The target was a DUF402 domain-containing protein from Saccharopolyspora.

Target sequence: MEIVDIIGSQCRQPSGAVSRLDLCRVQSWGLAMERPSPEAPEQETEVIWLLPDLGLRLLRHRPRRRHSRPGPTVFTAARIESDAHSWTATDLLLGLEIGDDGPARIARAEQFAAAVESGALLQREADFALQTIHRTLGEITAHRDVRQWLAHRGIFDPW

Starting minibinder sequence: GFKREVERVQRKVENREDPKVVHQEALQVILKIFKKFGDDIPPDDEDLLMILLDLMKILRERIAQ

Folding the sequences together gives this model.
Amino acid sequence: MEIVDIIGSQCRQPSGAVSRLDLCRVQSWGLAMERPSPEAPEQETEVIWLLPDLGLRLLRHRPRRRHSRPGPTVFTAARIESDAHSWTATDLLLGLEIGDDGPARIARAEQFAAAVESGALLQREADFALQTIHRTLGEITAHRDVRQWLAHRGIFDPW
Amino acid sequence: GFKREVERVQRKVENREDPKVVHQEALQVILKIFKKFGDDIPPDDEDLLMILLDLMKILRERIAQ
Repeated sequence: MEIVDIIGSQCRQPSGAVSRLDLCRVQSWGLAMERPSPEAPEQETEVIWLLPDLGLRLLRHRPRRRHSRPGPTVFTAARIESDAHSWTATDLLLGLEIGDDGPARIARAEQFAAAVESGALLQREADFALQTIHRTLGEITAHRDVRQWLAHRGIFDPW
Repeated sequence: GFKREVERVQRKVENREDPKVVHQEALQVILKIFKKFGDDIPPDDEDLLMILLDLMKILRERIAQ
């Protein structure tokens, strides 16, 4: 479970690691966050949006160099909860990876299946993740691209 | 492959079998596909994607009850 402290502008990852956020803004549609990429902090920023109404966590890697291309957009099914002090996101494993030049690809399908079979994910959580990914595929297909789909739902870059 | 398994689940829907049983069987076929292909599910394999979408639709309809 990922825990975001709004007041402290920091995030506790499931590993227990704590990172400071370069951006942490509550929006009408969810929570927008940015942090240096753990793997390449000097080269990339992780852009993370929590989208509770969609049941999705969005992740993008934005290069710090102006002429480098951003990485693919990754959606993960997530149970997202919030109060005045913090937001939590429980990773349900199943996701979609969407690049610039290809159809959407289902991500972490084997890990998801193993988690369901072992009982690490409950059947209700598995049902939610499958419904979320199925809906998301349909909605992206109905729009020109991910950005247009999100904009249609009022979800914009907060900056 | 998985076409026969999908057709079996679809026939159970048509025969109005117990929704909980149909839900479990659809889920198990999805999990089998995910385990077989892992993270290499071809995004351009239209037959496999249609099978997955059909199964996910069955799950959604059973959950809405």

All structures and judgments of binding below were computed, and none was tested by experiment.

## Candidate 1

Q24K and D39E together were predicted to destabilize the complex. In the binder's second helix, position 24 lost its hydrogen bond to target Q123. In the following loop, D39 had hydrogen-bonded to the backbone of target R108 and A109, whereas glutamate, perhaps too long for that site, kept only a backbone bond to target R105.

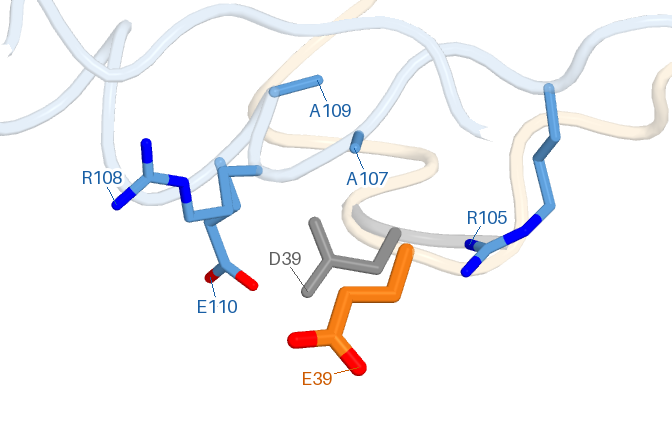
D39E beside target R105, R108 and A109, with the old side chain gray, the new one orange and target residues blue. Each close-up shows one of several predicted models, with close polar atoms joined by dashes; the description keeps to bonds found in a majority of the models.

## Candidate 2

With L31N and M56F, predicted binding was far weaker. L31 had rested against target F112, A113 and V116, and M56, in the binder's third helix, against target H134. The variant could not be placed reliably. Asparagine probably suited the nonpolar patch poorly, although the rigid phenylalanine may also have interfered.

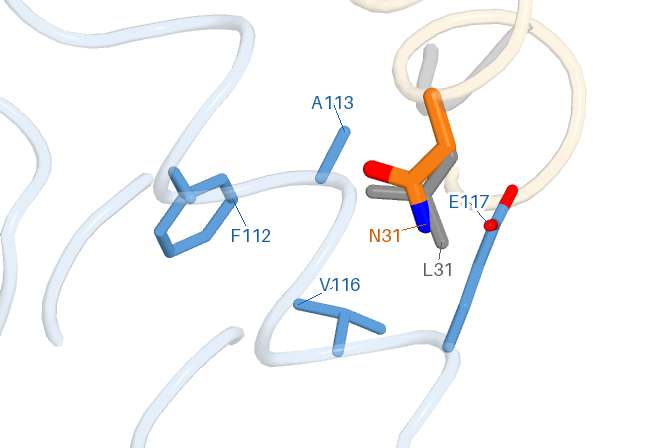
L31N with target F112, A113 and V116.

## Candidate 3

L27E and R60S were computed to be favorable, and this design became the incumbent. Where leucine had leaned on target Q123, E27 hydrogen-bonded to it and touched target L130, despite the like charge of target D127 nearby. S60 replaced packing against target Q131 with a hydrogen bond. Binder M50 and L53 gained contacts with target L137 and L130, respectively, while binder H23 lost its hold on target Q123 and D127. Either change could have supplied the benefit.

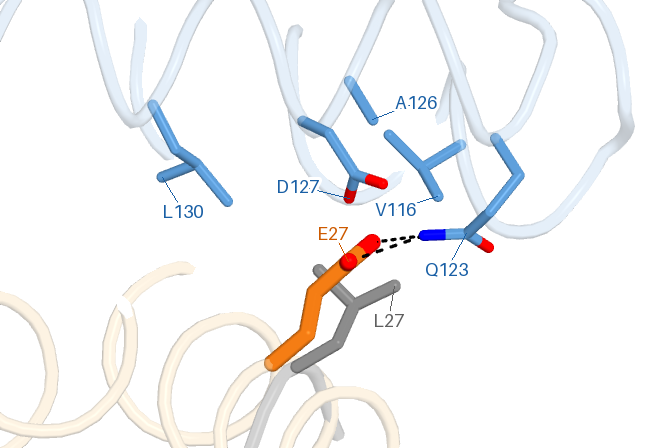
L27E among target Q123, D127 and L130.

## Candidate 4

The combination of Q24M, E27K and L53S was predicted to be strongly deleterious. Position 24 remained peripheral, and K27 gained a salt bridge with target D127. In the third helix, however, L53 had lain against target L130 and H134, while serine only grazed the histidine. Losing that nonpolar bulk plausibly outweighed the improved charge pairing.

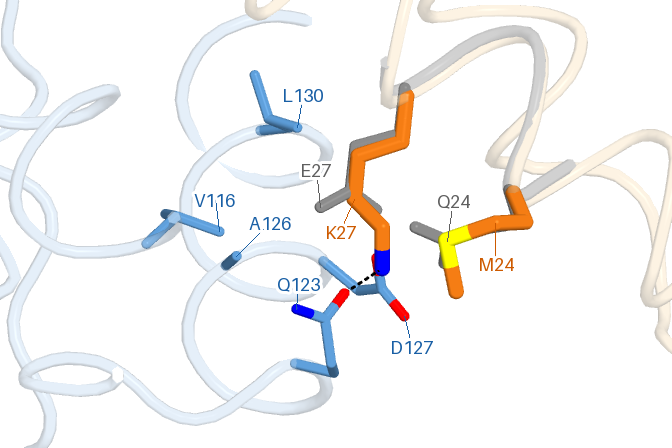
E27K and Q24M near target Q123, D127 and L130.

## Candidate 5

Predicted binding was much weaker after H23A and M56N. Binder H23 had only brushed target D127, whereas M56 had sat against target L130. No dependable model of the complex emerged, so the loss of methionine's hydrophobic contact remained a possible explanation only.

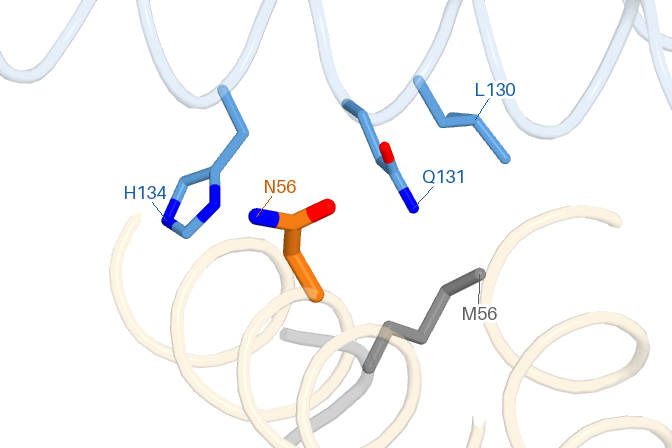
M56N, overlaid on the earlier design's pose, with target L130, Q131 and H134.

## Candidate 6

Q24N, E27R and S60R were predicted to stabilize the complex, and all three passed into the new incumbent. R27 kept the hydrogen bond to target Q123, packed against it, and formed a salt bridge with target D127. R60 again lay against target Q131, N24 stayed marginal, and binder D40 gained a salt bridge with target R105. Turning repulsion into attraction at position 27 was a likely contributor, though it was not isolated.

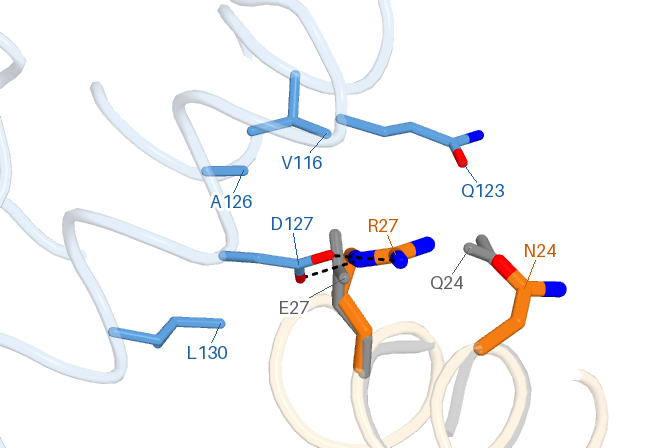
E27R and Q24N beside target Q123, D127 and L130.

## Candidate 7

H23Y, D40N and K57M were predicted to be roughly neutral, and the incumbent stood. Tyrosine met target D127 as histidine had, and position 57 still only skimmed target H134. N40 gave up the salt bridge with target R105, suggesting that this pairing from the binder's loop added little.

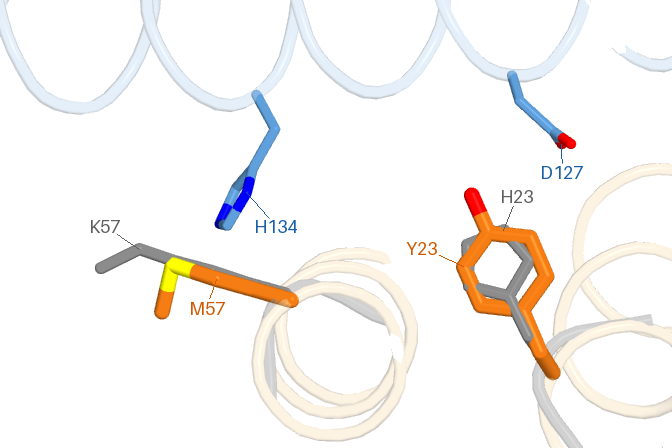
H23Y and K57M with target D127 and H134.

## Candidate 8

The pair R27L and R60K was computed to be highly unfavorable. Leucine still touched target Q123 but could neither hydrogen-bond to it nor pair with target D127. K60 preserved the positive charge yet lost contact with target Q131. New hydrogen bonds from binder H23 apparently failed to compensate.

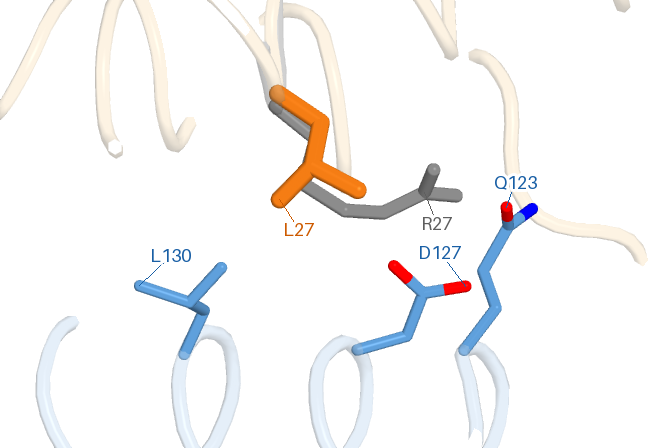
R27L near target Q123, D127 and L130.

## Candidate 9

N24Q and D47E left predicted binding essentially unchanged and were not retained. N24 had scarcely reached target Q123, and glutamine made no lasting contact. Neither acid at position 47, in the third helix, engaged the target, which probably explained the tolerance.

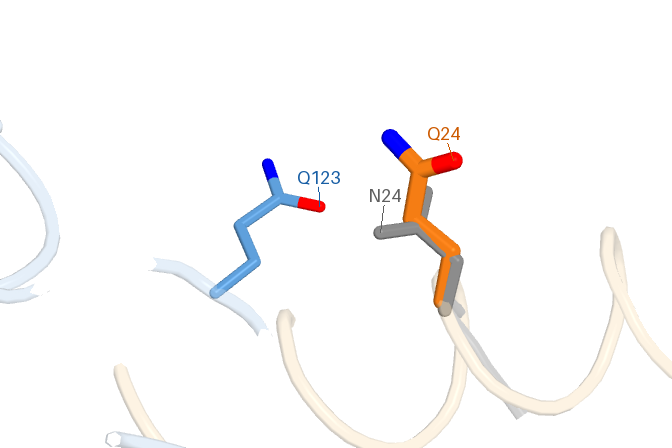
N24Q beside target Q123.

## Candidate 10

Together, L31E, F34S and D40Y were predicted to destabilize the complex severely. Binder F34 had nestled among target L94, A109, F112 and L130, next to the patch covered by binder L31, while D40 had paired with target R105. The variant had no reliable bound arrangement. A charge and a small polar group were probably poor substitutes on so hydrophobic a surface.

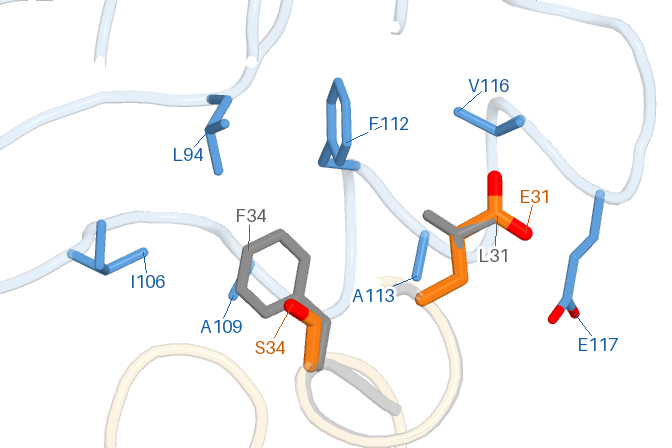
F34S and L31E, overlaid on the earlier design's pose, with target L94, A109, F112, A113 and V116.

## Candidate 11

Predicted binding was weaker with R27H, G38R and D39L. H27 touched target L130 but lost arginine's bonds to target Q123 and D127. In the loop, R38 gained a salt bridge with target E110, whereas L39, lacking a polar side chain, lost the hydrogen bonds to the backbone of target R108 and A109. The new bridge seemingly did not offset these losses.

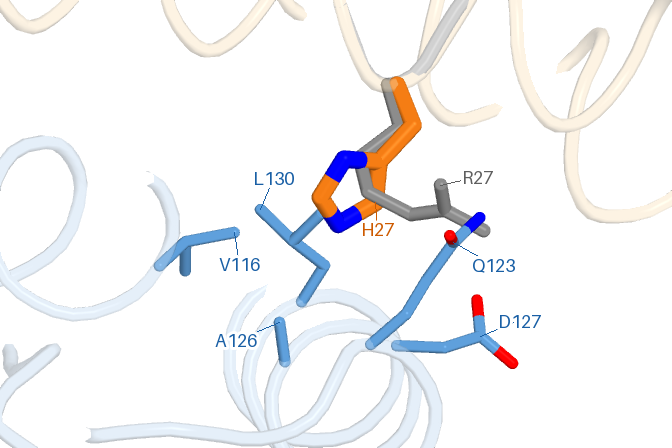
R27H among target Q123, D127 and L130.

## Candidate 12

R27H with R60Q was predicted to be deleterious. This time histidine hydrogen-bonded to target Q123, but the largely uncharged ring made no salt bridge with target D127. The shorter Q60 only grazed target D127 and Q131, so either change could have contributed.

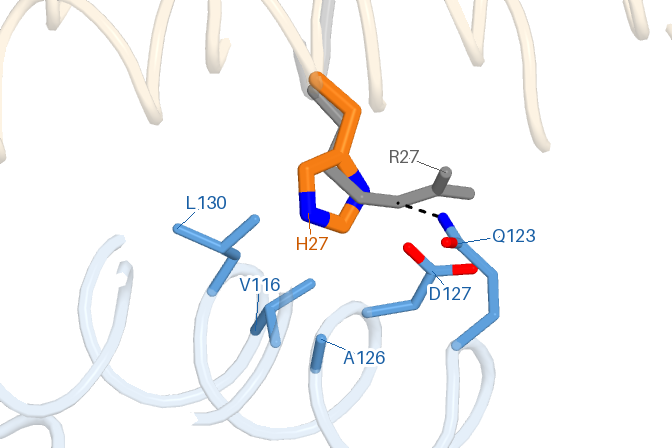
R27H with target V116, Q123, D127 and L130.

## Candidate 13

N24Q and L53E were computed to be strongly unfavorable. E53 still met target H134 and added a hydrogen bond to it, but lost leucine's contact with target L130. Since Q24 made no lasting contact and had been tolerated in candidate 9, the likelier cause was a carboxylate placed beside a nonpolar surface.

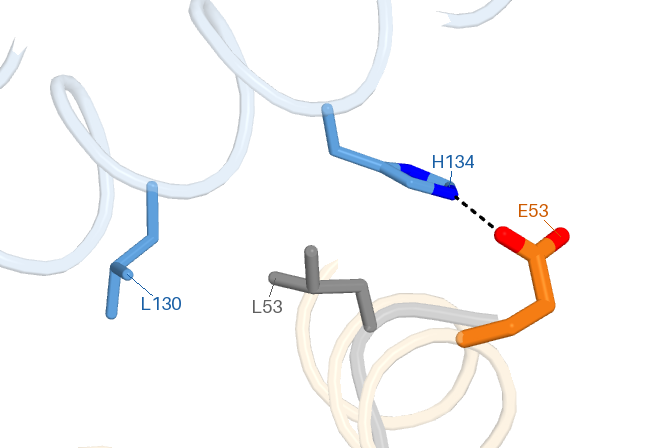
L53E beside target L130 and H134.

## Candidate 14

The predicted effect of D39N and K57R was about neutral, leaving the incumbent in place. Asparagine, close to aspartate in size, preserved the contact with target A107 and the hydrogen bonds to the backbone of target R108 and A109, although the loop's links to target R105 disappeared. R57 did not engage the target. Length and hydrogen bonding thus seemed more important than charge at position 39.

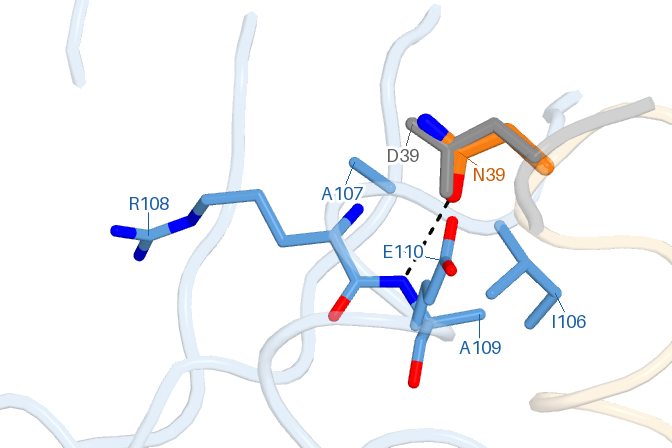
D39N near target A107, R108 and A109.

## Candidate 15

R27L, F37Y and R60N weakened predicted binding. L27 again forfeited the polar contacts with target Q123 and D127, and neither aromatic residue at position 37 held on to the target. N60 met target Q131 and hydrogen-bonded to target H134, but binder L53 lost contact with target L130. The losses at positions 27 and 53 may have outweighed the new bond.

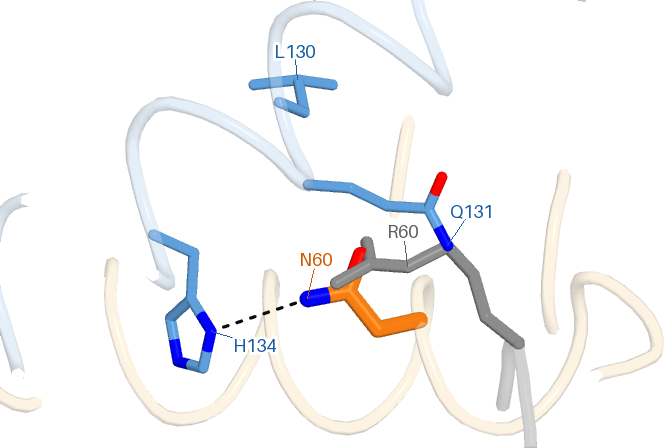
R60N with target L130, Q131 and H134, the old binder overlaid on the new pose.

## Candidate 16

D54E and R60M were predicted to destabilize the complex greatly. Lengthening the acid at position 54 removed its hydrogen bond to target H134, while M60 lay against both Q131 and H134 of the target. Contacts also shifted around the binder's loop, but these differences did not clearly explain so large an effect.

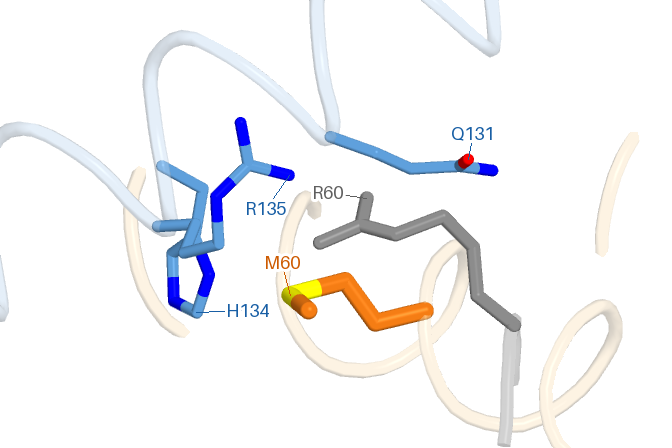
R60M with target Q131, H134 and R135, the old binder overlaid on the new pose.

## Candidate 17

With I30L and G38K, predicted binding was far weaker. I30 had only brushed target L130, and G38 target A109 and E110. These light contacts did not explain why the variant could not be placed with confidence. Altered helix packing or loop geometry was possible, although arginine at position 38 had still allowed a modelled complex.

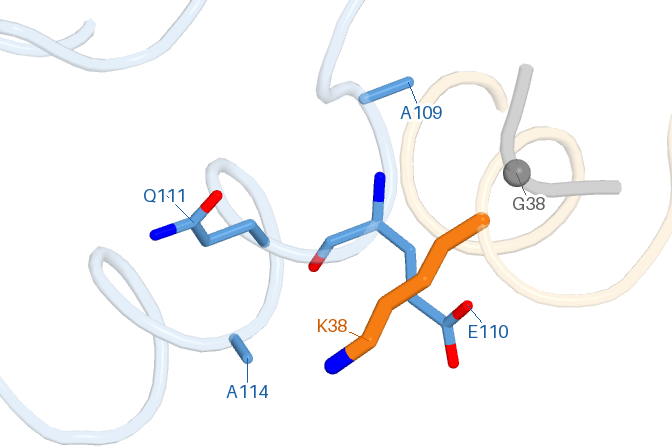
G38K, overlaid on the earlier design's pose, near target A109 and E110.

## The resulting design

Candidate 6 was the best design overall, with far stronger predicted binding than the start. Because position 60 had returned to arginine, its only net changes were Q24N and L27R.

Final sequence: GFKREVERVQRKVENREDPKVVHNEARQVILKIFKKFGDDIPPDDEDLLMILLDLMKILRERIAQ

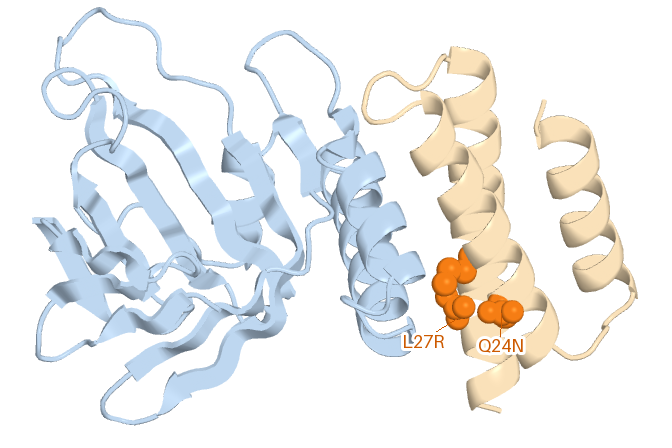
The final complex, with the target pale blue, the binder pale orange and the side chains that differ from the start as orange spheres.

Since changes always came in groups, the preferences of individual positions were inferred. The predictions favored hydrophobic binder residues over the target's nonpolar surface: L31 and F34 around target F112, and L53 and M56 against target L130. Every candidate that made one of these polar or charged fared much worse.

Around that core, the predictions favored a long, positive side chain at binder position 27, where arginine reached both Q123 and D127 of the target, and a short hydrogen-bond acceptor, aspartate or asparagine, at position 39 facing the target backbone. They also supported keeping binder D54 beside target H134 and, less clearly, binder R60, I30 and G38. Positions 23, 24, 40, 47 and 57 tolerated at least some substitution. The models argued against glutamate or leucine at position 39, against replacing R27 with leucine or histidine, and above all against giving up hydrophobic packing, even where a new hydrogen bond or salt bridge appeared in return.